The target is an OTU domain-containing protein.

Target sequence: MPNLGESFTKIDVPADGSCLFWAVALAYLTPVKNNDALFRQRYEALFGNGETVTQGLDHIKNLVQNYNTYDDTFVDLVRNTFRSRVVDHIRSHENEFRAFVEGESGRSFDDYLQDMKNPNTWGGEPEIRAMSTMLGADNHQRIS

Starting minibinder sequence: MYADDLIAILLKFLAKIFRRMKKSGGSKKSYRKMLRAIISNAVAVLDNTGDDIDNEEDFEEVEERFEDVVEEIEELLQENERR

Folding the sequences together gives this model.
């Protein structure tokens, strides 16, 4: 394959500040789109296990199988639900994130996090680090 | 098991690409292009291996494809236009 990125440009996502969240959500769900148990596990890792979220699982699975990213429910799950869970993770791990966030952004921790809940705000390195922990990417090393 | 390893590789590459773009002054356009390449790469692995990633050979193929994406993005960031 001479140019990997050019070969794979057929999937598009809504043009707002949520591109990072879309990339992670789709990359996390797509490899398991035809495995119901794994899809459910990963869907819940991204969006939680609330009744309304869980009721949408089969619909979202069908959208992933058809590479459809412009559904209102899917858009809301990614830009609001997943984003808020990432922000909540960072907030609950303040000791890990505060100095990095304030040094990188020049903004207070609380102001940064409130702004990050806005779907037009571009996700960055703090959010990538939070996603790594939330989705189990750090757990390839044994804890303790 | 291999699916968990895949997300670790994806997030590691995303962090690497983000740091590179930040240092070079990369644009939202370049960042968006990289993210779409990551999405499409996951699709390409599924097309080559069937439904799921469940063995080490499939996992290594995905890792190689993401390394290629990183290399392509770095080349694009260094060039103002196609070679």
């Amino acid at each position: 394959m001479p140019n990997l990125g050019e070969s794979f440009t057929k999937i598009d996502v809504p043009a707002d500040g949520s591109c990072l969240f879309w990339a992670v959500a789709l990359a996390y769900l797509t490899p398991v789109k035809n495995n119901d148990a794994l899809f459910r596990q990963r869907y819940e890792a991204l969006f939680g296990n609330g009744e309304t979220v869980t009721q949408g699982l089969d619909h979202i699975k069908n959208l992933v199988q058809n590479y459809n990213t412009y559904d209102d429910t899917f858009v809301d799950l990614v830009r609001n639900t997943f984003r808020s869970r990432v922000v909540d993770h960072i907030r609950s791990h303040e000791n890990e994130f505060r100095a990095f966030v304030e040094g990188e952004s020049g903004r207070s921790f609380d102001d940064y996090l409130q702004d990050m809940k806005n779907p037009n705000t571009w996700g960055g390195e703090p959010e990538i680090r939070a996603m790594s922990t939330m989705l189990g990417a750090d757990n390839h090393q044994r804890i303790s | 098991m291999y699916a968990d390893d895949l997300i670790a590789i994806l997030l590691k590459f995303l962090a690497k690409i983000f740091r590179r773009m930040k240092k070079s002054g990369g644009s939202k356009k370049s960042y968006r292009k990289m993210l779409r390449a990551i999405i499409s790469n996951a699709v390409a692995v599924l097309d080559n291996t069937g439904d799921d990633i469940d063995n080490e050979e499939d996992f290594e193929e995905v890792e190689e494809r993401f390394e290629d994406v990183v290399e392509e993005i770095e080349e694009l960031l260094q060039e103002n236009e196609r070679r």

All structures and binding outcomes described here come from computation, and none has been measured.

The first variant makes the binder replacements L10→F and S40→N, and is predicted to strengthen binding over the starting design. In helix 1, L10 rests on the target's A27, whereas the larger phenylalanine covers A23 and V24 as well. In helix 2, position 40 trades contact with the target's F8 for a hydrogen bond to the backbone of target I11. Broader hydrophobic coverage and an amide suited to an exposed backbone could each contribute. This becomes the running best.

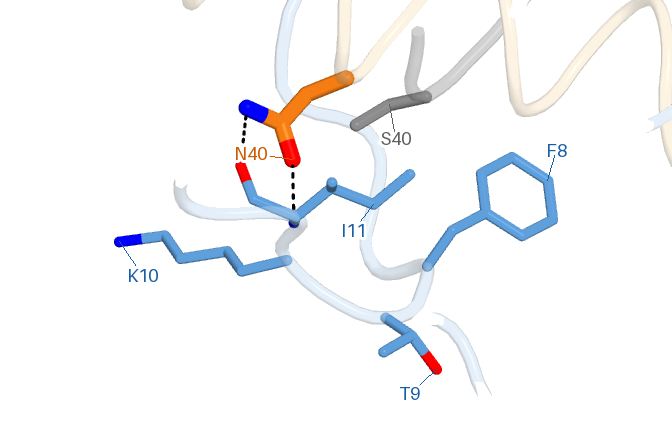
S40→N near target F8, T9, K10 and I11, with the old side chain in gray, the new one in orange and target residues in blue. Here and below, any dashes link polar atoms that lie close in one sampled model; only those that persist from model to model count as bonds in the text.

K12→D with K22→Q, both in helix 1, is predicted to be tolerated, with no clear change. Position 12 has no lasting contact with the target as either residue. K22 forms salt bridges with the target's E104 and E125, which the neutral glutamine only grazes. Those ion pairs may be worth little, as is common where water competes for the charges. The running best is unchanged.

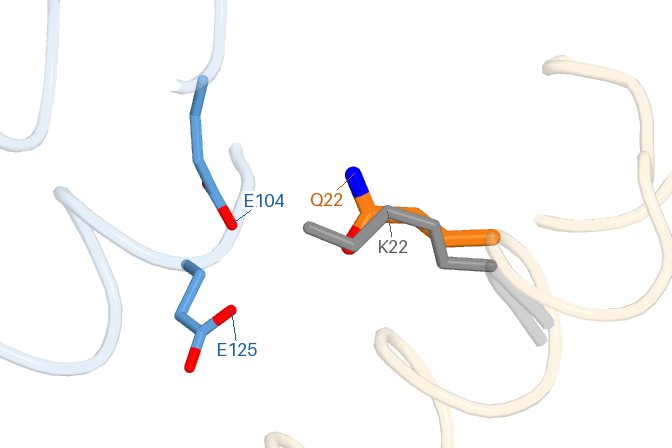
K22→Q beside target E104 and E125.

Combining I7→V and D47→Y is predicted to weaken binding. I7, in helix 1, touches the target's A27 and Y28, but the shorter valine reaches only Y28. D47, in helix 2, lies against target T30, pairs with K33 and hydrogen-bonds to Y67, while tyrosine merely leans on Y67. The binder also shifts, and its N40 loses the backbone hydrogen bond. Either replacement could be responsible, and neither is kept.

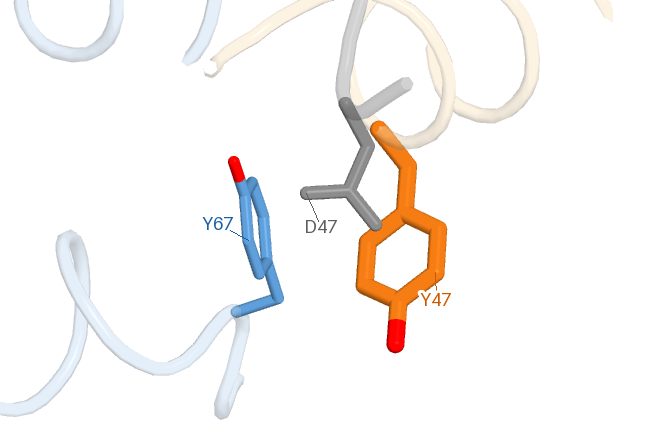
D47→Y near target Y67, with the old binder laid onto the new pose.

A variant with L11→F, N48→H and R65→V is expected to leave affinity about where it was. L11, in helix 1, sits on the target's V24, M131 and S132, and phenylalanine adds I128, L135 and A137. The other positions previously made no stable contact. Now H48 meets target F8, and V65, in helix 3, meets P2 and L4. The binder's D51 loses a hydrogen bond to target N34. The extra contact brings no net benefit, so the running best stays.

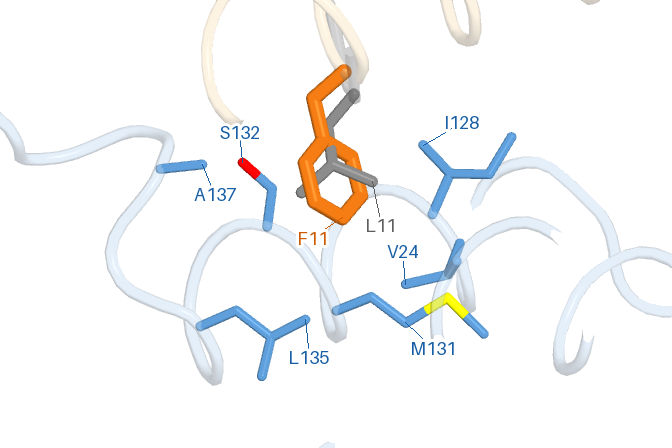
L11→F among target V24, I128, M131, S132, L135 and A137.

R32→H together with E72→F is predicted to be advantageous. In helix 2, R32 lies against the target's W122, while histidine only brushes A15 and C19. Position 72, in helix 3, touches target L4 before and after. Phenylalanine is a more natural partner for leucine than glutamate is, but the contacts do not really explain the gain. Both replacements enter the running best.

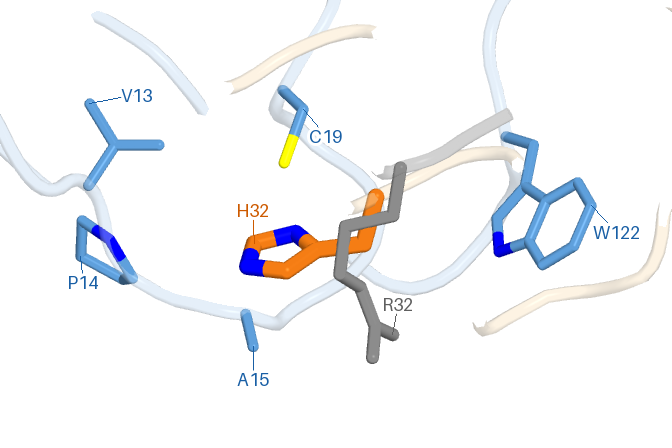
R32→H near target A15, C19 and W122.

I7→V paired with F72→M is expected to reduce affinity. Valine again keeps the target's Y28 and loses A27, while methionine preserves the contact with target L4. The recurring loss at A27 suggests that isoleucine's extra carbon is useful, though removing the ring at 72 may also cost something. The variant is dropped.

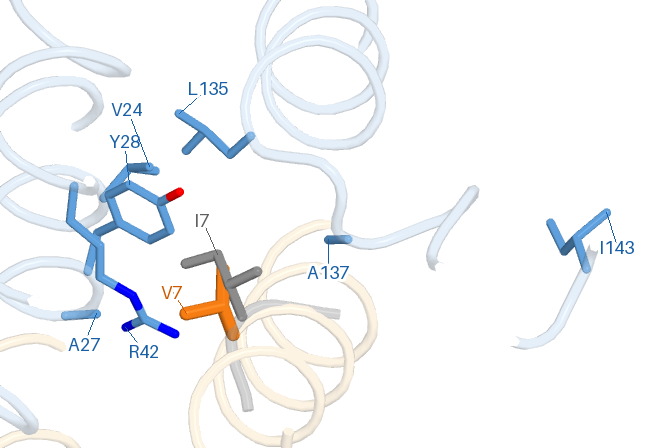
I7→V near target V24, A27, Y28 and L135.

With R19→G and T49→V, binding is predicted to strengthen. R19, in helix 1, forms a salt bridge with the target's E125, which glycine scarcely contacts. Position 49, in helix 2, has no steady partner either way, and the binder's D51 gains a hydrogen bond to target N35. These contacts give no clear reason for the improvement, but the R19 salt bridge is evidently dispensable in the model. This is the new running best.

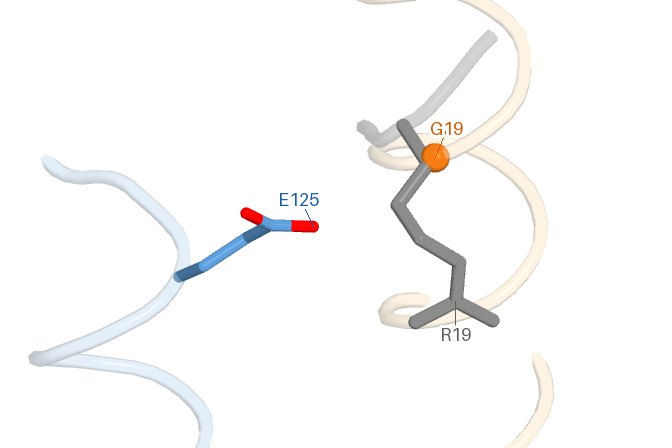
R19→G beside target E125.

A8→G plus I39→L is predicted to be severely damaging. A8, in helix 1, rests on the target's A137, and glycine exchanges that for a backbone hydrogen bond to Q141. I39, in helix 2, fits against target I11, V13 and A23, of which leucine retains only A23. Backbone hydrogen bonds involving the binder's A3 and Y31 also disappear. Leucine branches farther from the backbone and may fit this site poorly, while glycine can destabilize a helix. Neither is carried forward.

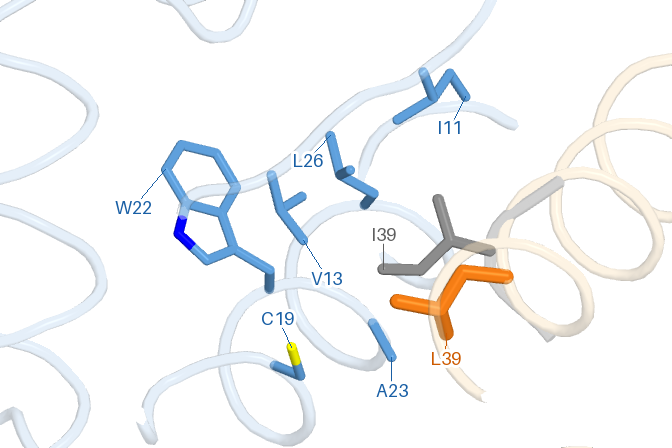
I39→L near target I11, V13, A23 and L26.

The helix 2 replacements N41→Y and L46→M are predicted to weaken binding. Tyrosine gives position 41 a new contact with the target's L4, and methionine adds P31 to the existing contact with A27. However, the binder's L35 loses target L20, V43 loses A27, and D47 no longer lies snugly against Y67. The additions may come at the expense of how the whole helix is seated. The running best is retained.

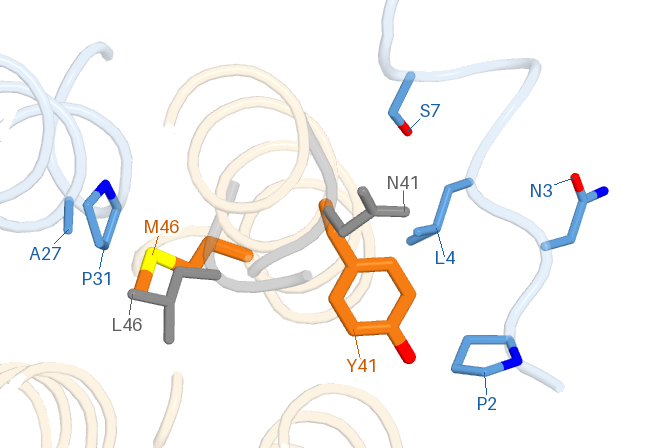
L46→M and N41→Y near target L4, A27 and P31.

N40→Y with G50→Y is expected to reduce affinity sharply. Tyrosine at 40 touches the target's I11 and D12 and hydrogen-bonds to D12, but gives up asparagine's bond to the I11 backbone. In the loop after helix 2, Y50 presses on target P31, which glycine hardly reached, and neighbouring D51 loses its bond to target N35. The lost hydrogen bonds, or strain from replacing a loop glycine, could account for the drop. Both are discarded.

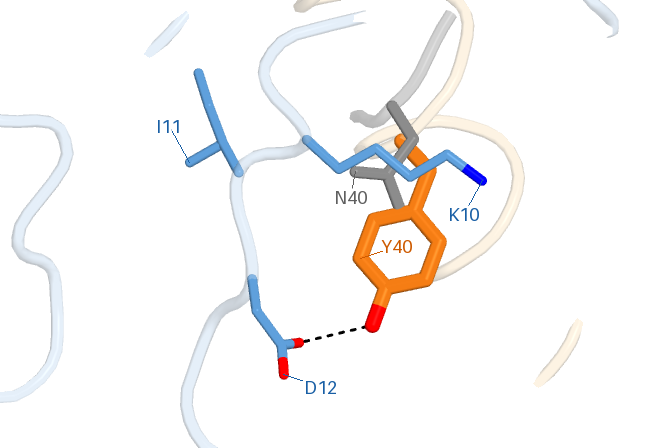
N40→Y beside target K10, I11 and D12.

Introducing L14→K and I39→E is predicted to weaken binding greatly. The variant cannot be placed reliably on the target, so its contacts are unknown. In the running best, L14 in helix 1 touches the target's I128, and I39 sits against I11, V13 and A23. Burying charges against these nonpolar residues would probably be costly. The running best stands.

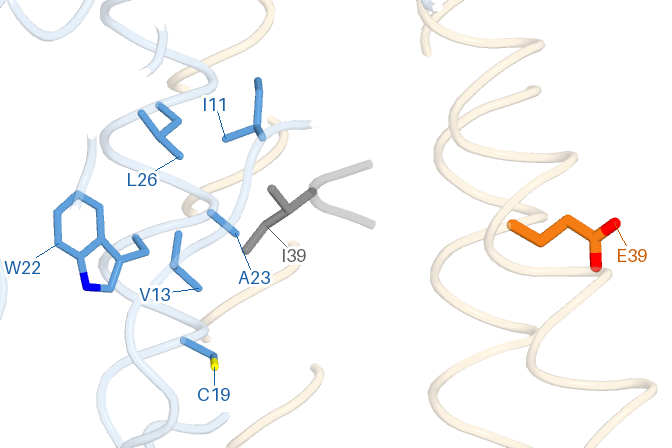
I39→E near target I11, V13 and A23, with the variant laid onto the earlier design's pose.

I7→V with D47→L is predicted to be damaging. Valine holds the target's Y28 but lets go of A27 and L135. Leucine at 47 touches target I11 and Y67, yet cannot reproduce aspartate's salt bridge to K33 or hydrogen bond to Y67. The binder shifts, and its Y31 loses target W122 and the G123 backbone. Both replacements tried at 47 accompany a shift, suggesting that aspartate helps position the binder, although both also come with I7→V. Nothing is kept.

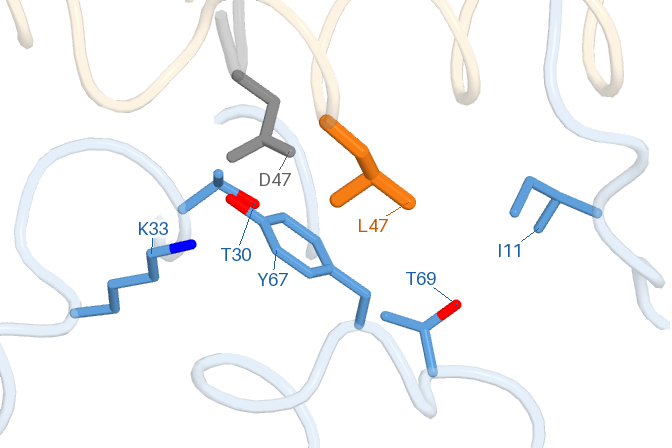
D47→L near target I11, T30, K33 and Y67.

For F10→I and R36→Y, the prediction is much weaker binding. No trustworthy binding arrangement emerges, so only the old contacts offer clues. F10 covers the target's A23, V24 and A27, while R36, in helix 2, forms a salt bridge with D12 and a hydrogen bond to the V13 backbone. Isoleucine offers less surface than the ring, and tyrosine lacks arginine's charge, so either could matter. The running best does not change.

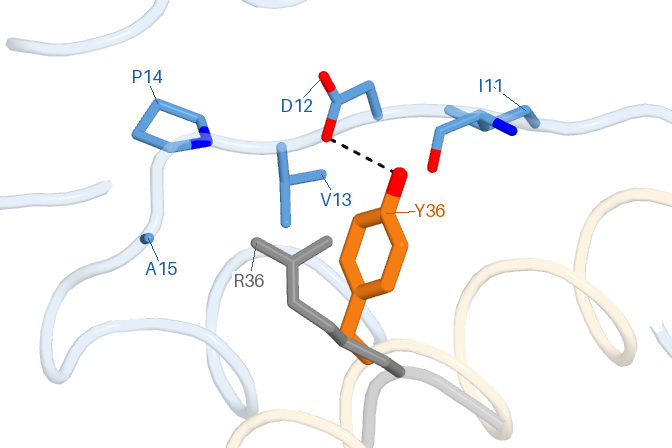
R36→Y near target D12, V13 and A15.

Together, F18→H, L46→M and N48→Q are expected to reduce affinity. F18, in helix 1, lies across the target's L20, G124, E125 and I128. Histidine gains hydrogen bonds to E125 and the G123 backbone but loses L20. M46 again reaches target P31, and again the binder's L35 and V43 lose target L20 and A27, respectively. Position 48 remains marginal. The new polar bonds apparently fail to repay the lost hydrophobic contact, and the variant is set aside.

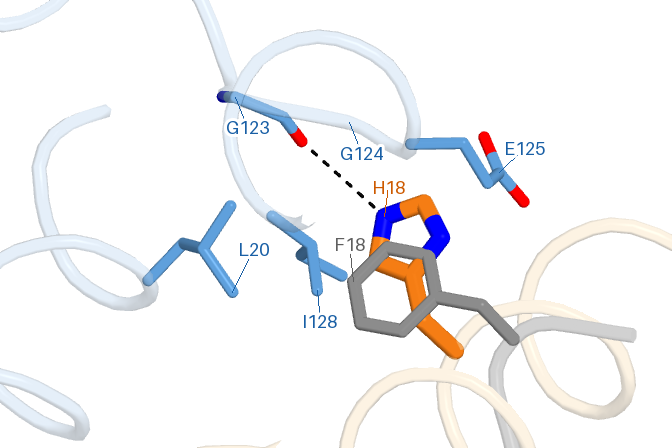
F18→H among target L20, G123, G124, E125 and I128.

The helix 1 replacements D4→Q, D5→R and A15→L are predicted to enhance affinity. Position 4 gives up a salt bridge with the target's R42, and glutamine instead hydrogen-bonds to Y28 and the L135 backbone while resting on H140. Position 5 only skims the target in either form. Alanine at 15 hardly reaches target E125, whereas leucine fills the space against E125, I128 and I143. Q4 and L15 look like the main contributors, though their effects cannot be separated. All three join the running best.

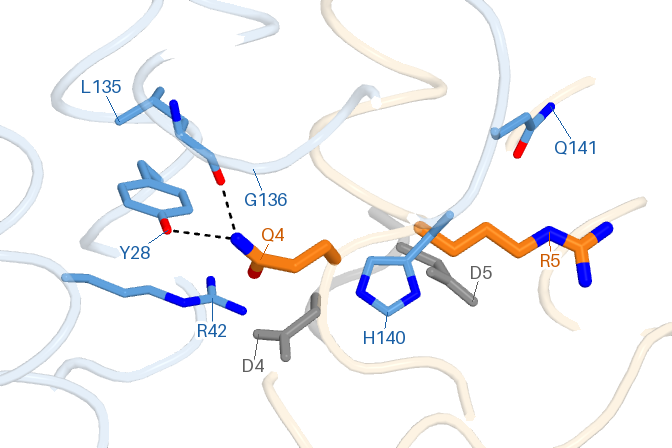
D4→Q and D5→R near target Y28, R42, L135, H140 and Q141.

Weaker binding is predicted for I9→V, K12→R and D51→L. Positions 9 and 12, in helix 1, lose only glancing contacts. In the loop, D51 has a backbone hydrogen bond with the target's P31 and a hydrogen bond to N35, which leucine exchanges for contact with V32 and L38. The binder's Q4 also loses its hydrogen bonds. These lost polar attachments are a plausible cause, and the replacements are not adopted.

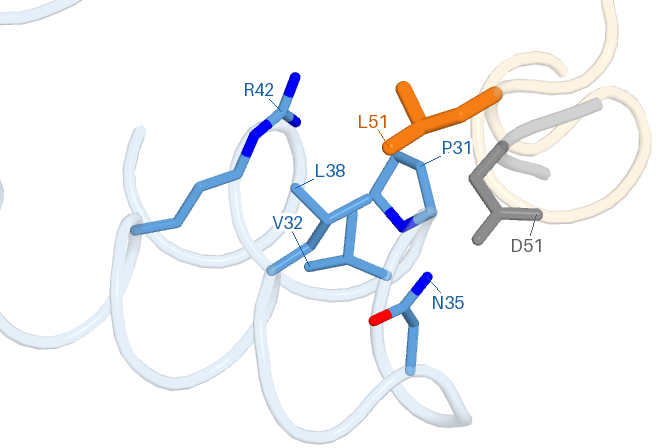
D51→L near target P31, V32, N35 and L38.

R65→K and D68→K are predicted to be tolerated, making little difference. Both lie in helix 3, and neither engages the target consistently before or after, which probably explains why even a charge reversal has so little effect. The running best remains in place.

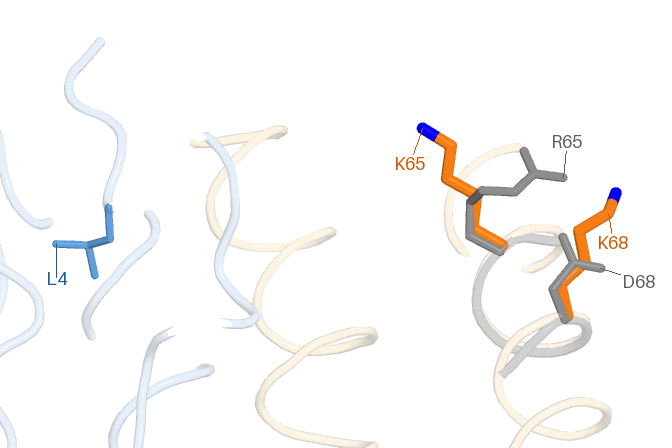
R65→K and D68→K, with target L4.

Pairing F18→H with I39→L is predicted to be highly damaging. H18 keeps the target's G124 and E125 but loses L20 and I128. L39 touches target A23 and L26 but again leaves I11 and V13. The binder also loses Q4's hydrogen bonds and K22's salt bridge to target E125. The drop is larger than in the earlier F18→H variant, which points toward position 39, although the other replacements differ too. This variant is not kept.

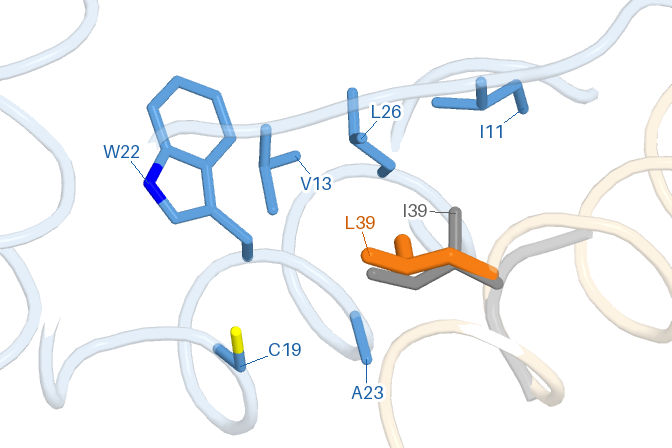
I39→L near target I11, V13, A23 and L26.

The best design overall carries D4→Q, D5→R, L10→F, A15→L, R19→G, R32→H, S40→N, T49→V and E72→F. It is predicted to bind far more strongly than the starting design, and its interface is modelled with confidence.

Final sequence: MYAQRLIAIFLKFLLKIFGRMKKSGGSKKSYHKMLRAIINNAVAVLDNVGDDIDNEEDFEEVEERFEDVVEFIEELLQENERR

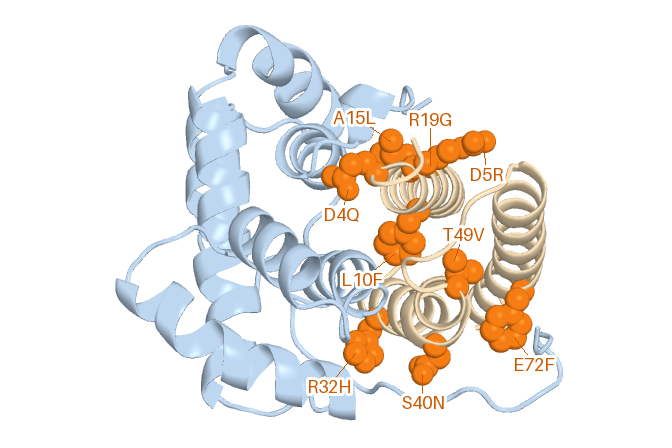
The final complex, with the target in pale blue, the binder in pale orange and side chains that differ from the start as orange spheres.

Every variant changes several positions, so preferences for single residues are inferences. The predictions favor a closely fitting hydrophobic face on helices 1 and 2. On helix 1, that means isoleucine at 7 against target A27 and Y28, and phenylalanine at 10 over A23, V24 and A27. Leucines at 11, 14 and 15 and phenylalanine at 18 gather around target I128, with phenylalanine also tolerated at 11. On helix 2, isoleucine at 39 against target I11, V13 and A23 stands out, since every variant replacing it is predicted to bind far more weakly.

Around that face, the predictions favor specific polar partners: binder Q4 for target Y28 and the L135 backbone, R36 for D12, N40 for the I11 backbone, D47 for K33 and Y67, and D51 for N35. Salt bridges from binder positions 19 and 22 appear optional, and positions 65 and 68 seem permissive. The predictions disfavor charges at 14 and 39, a shorter side chain at 7, histidine at 18, methionine at 46, and bulky or greasy replacements that add contact at the cost of those polar partners.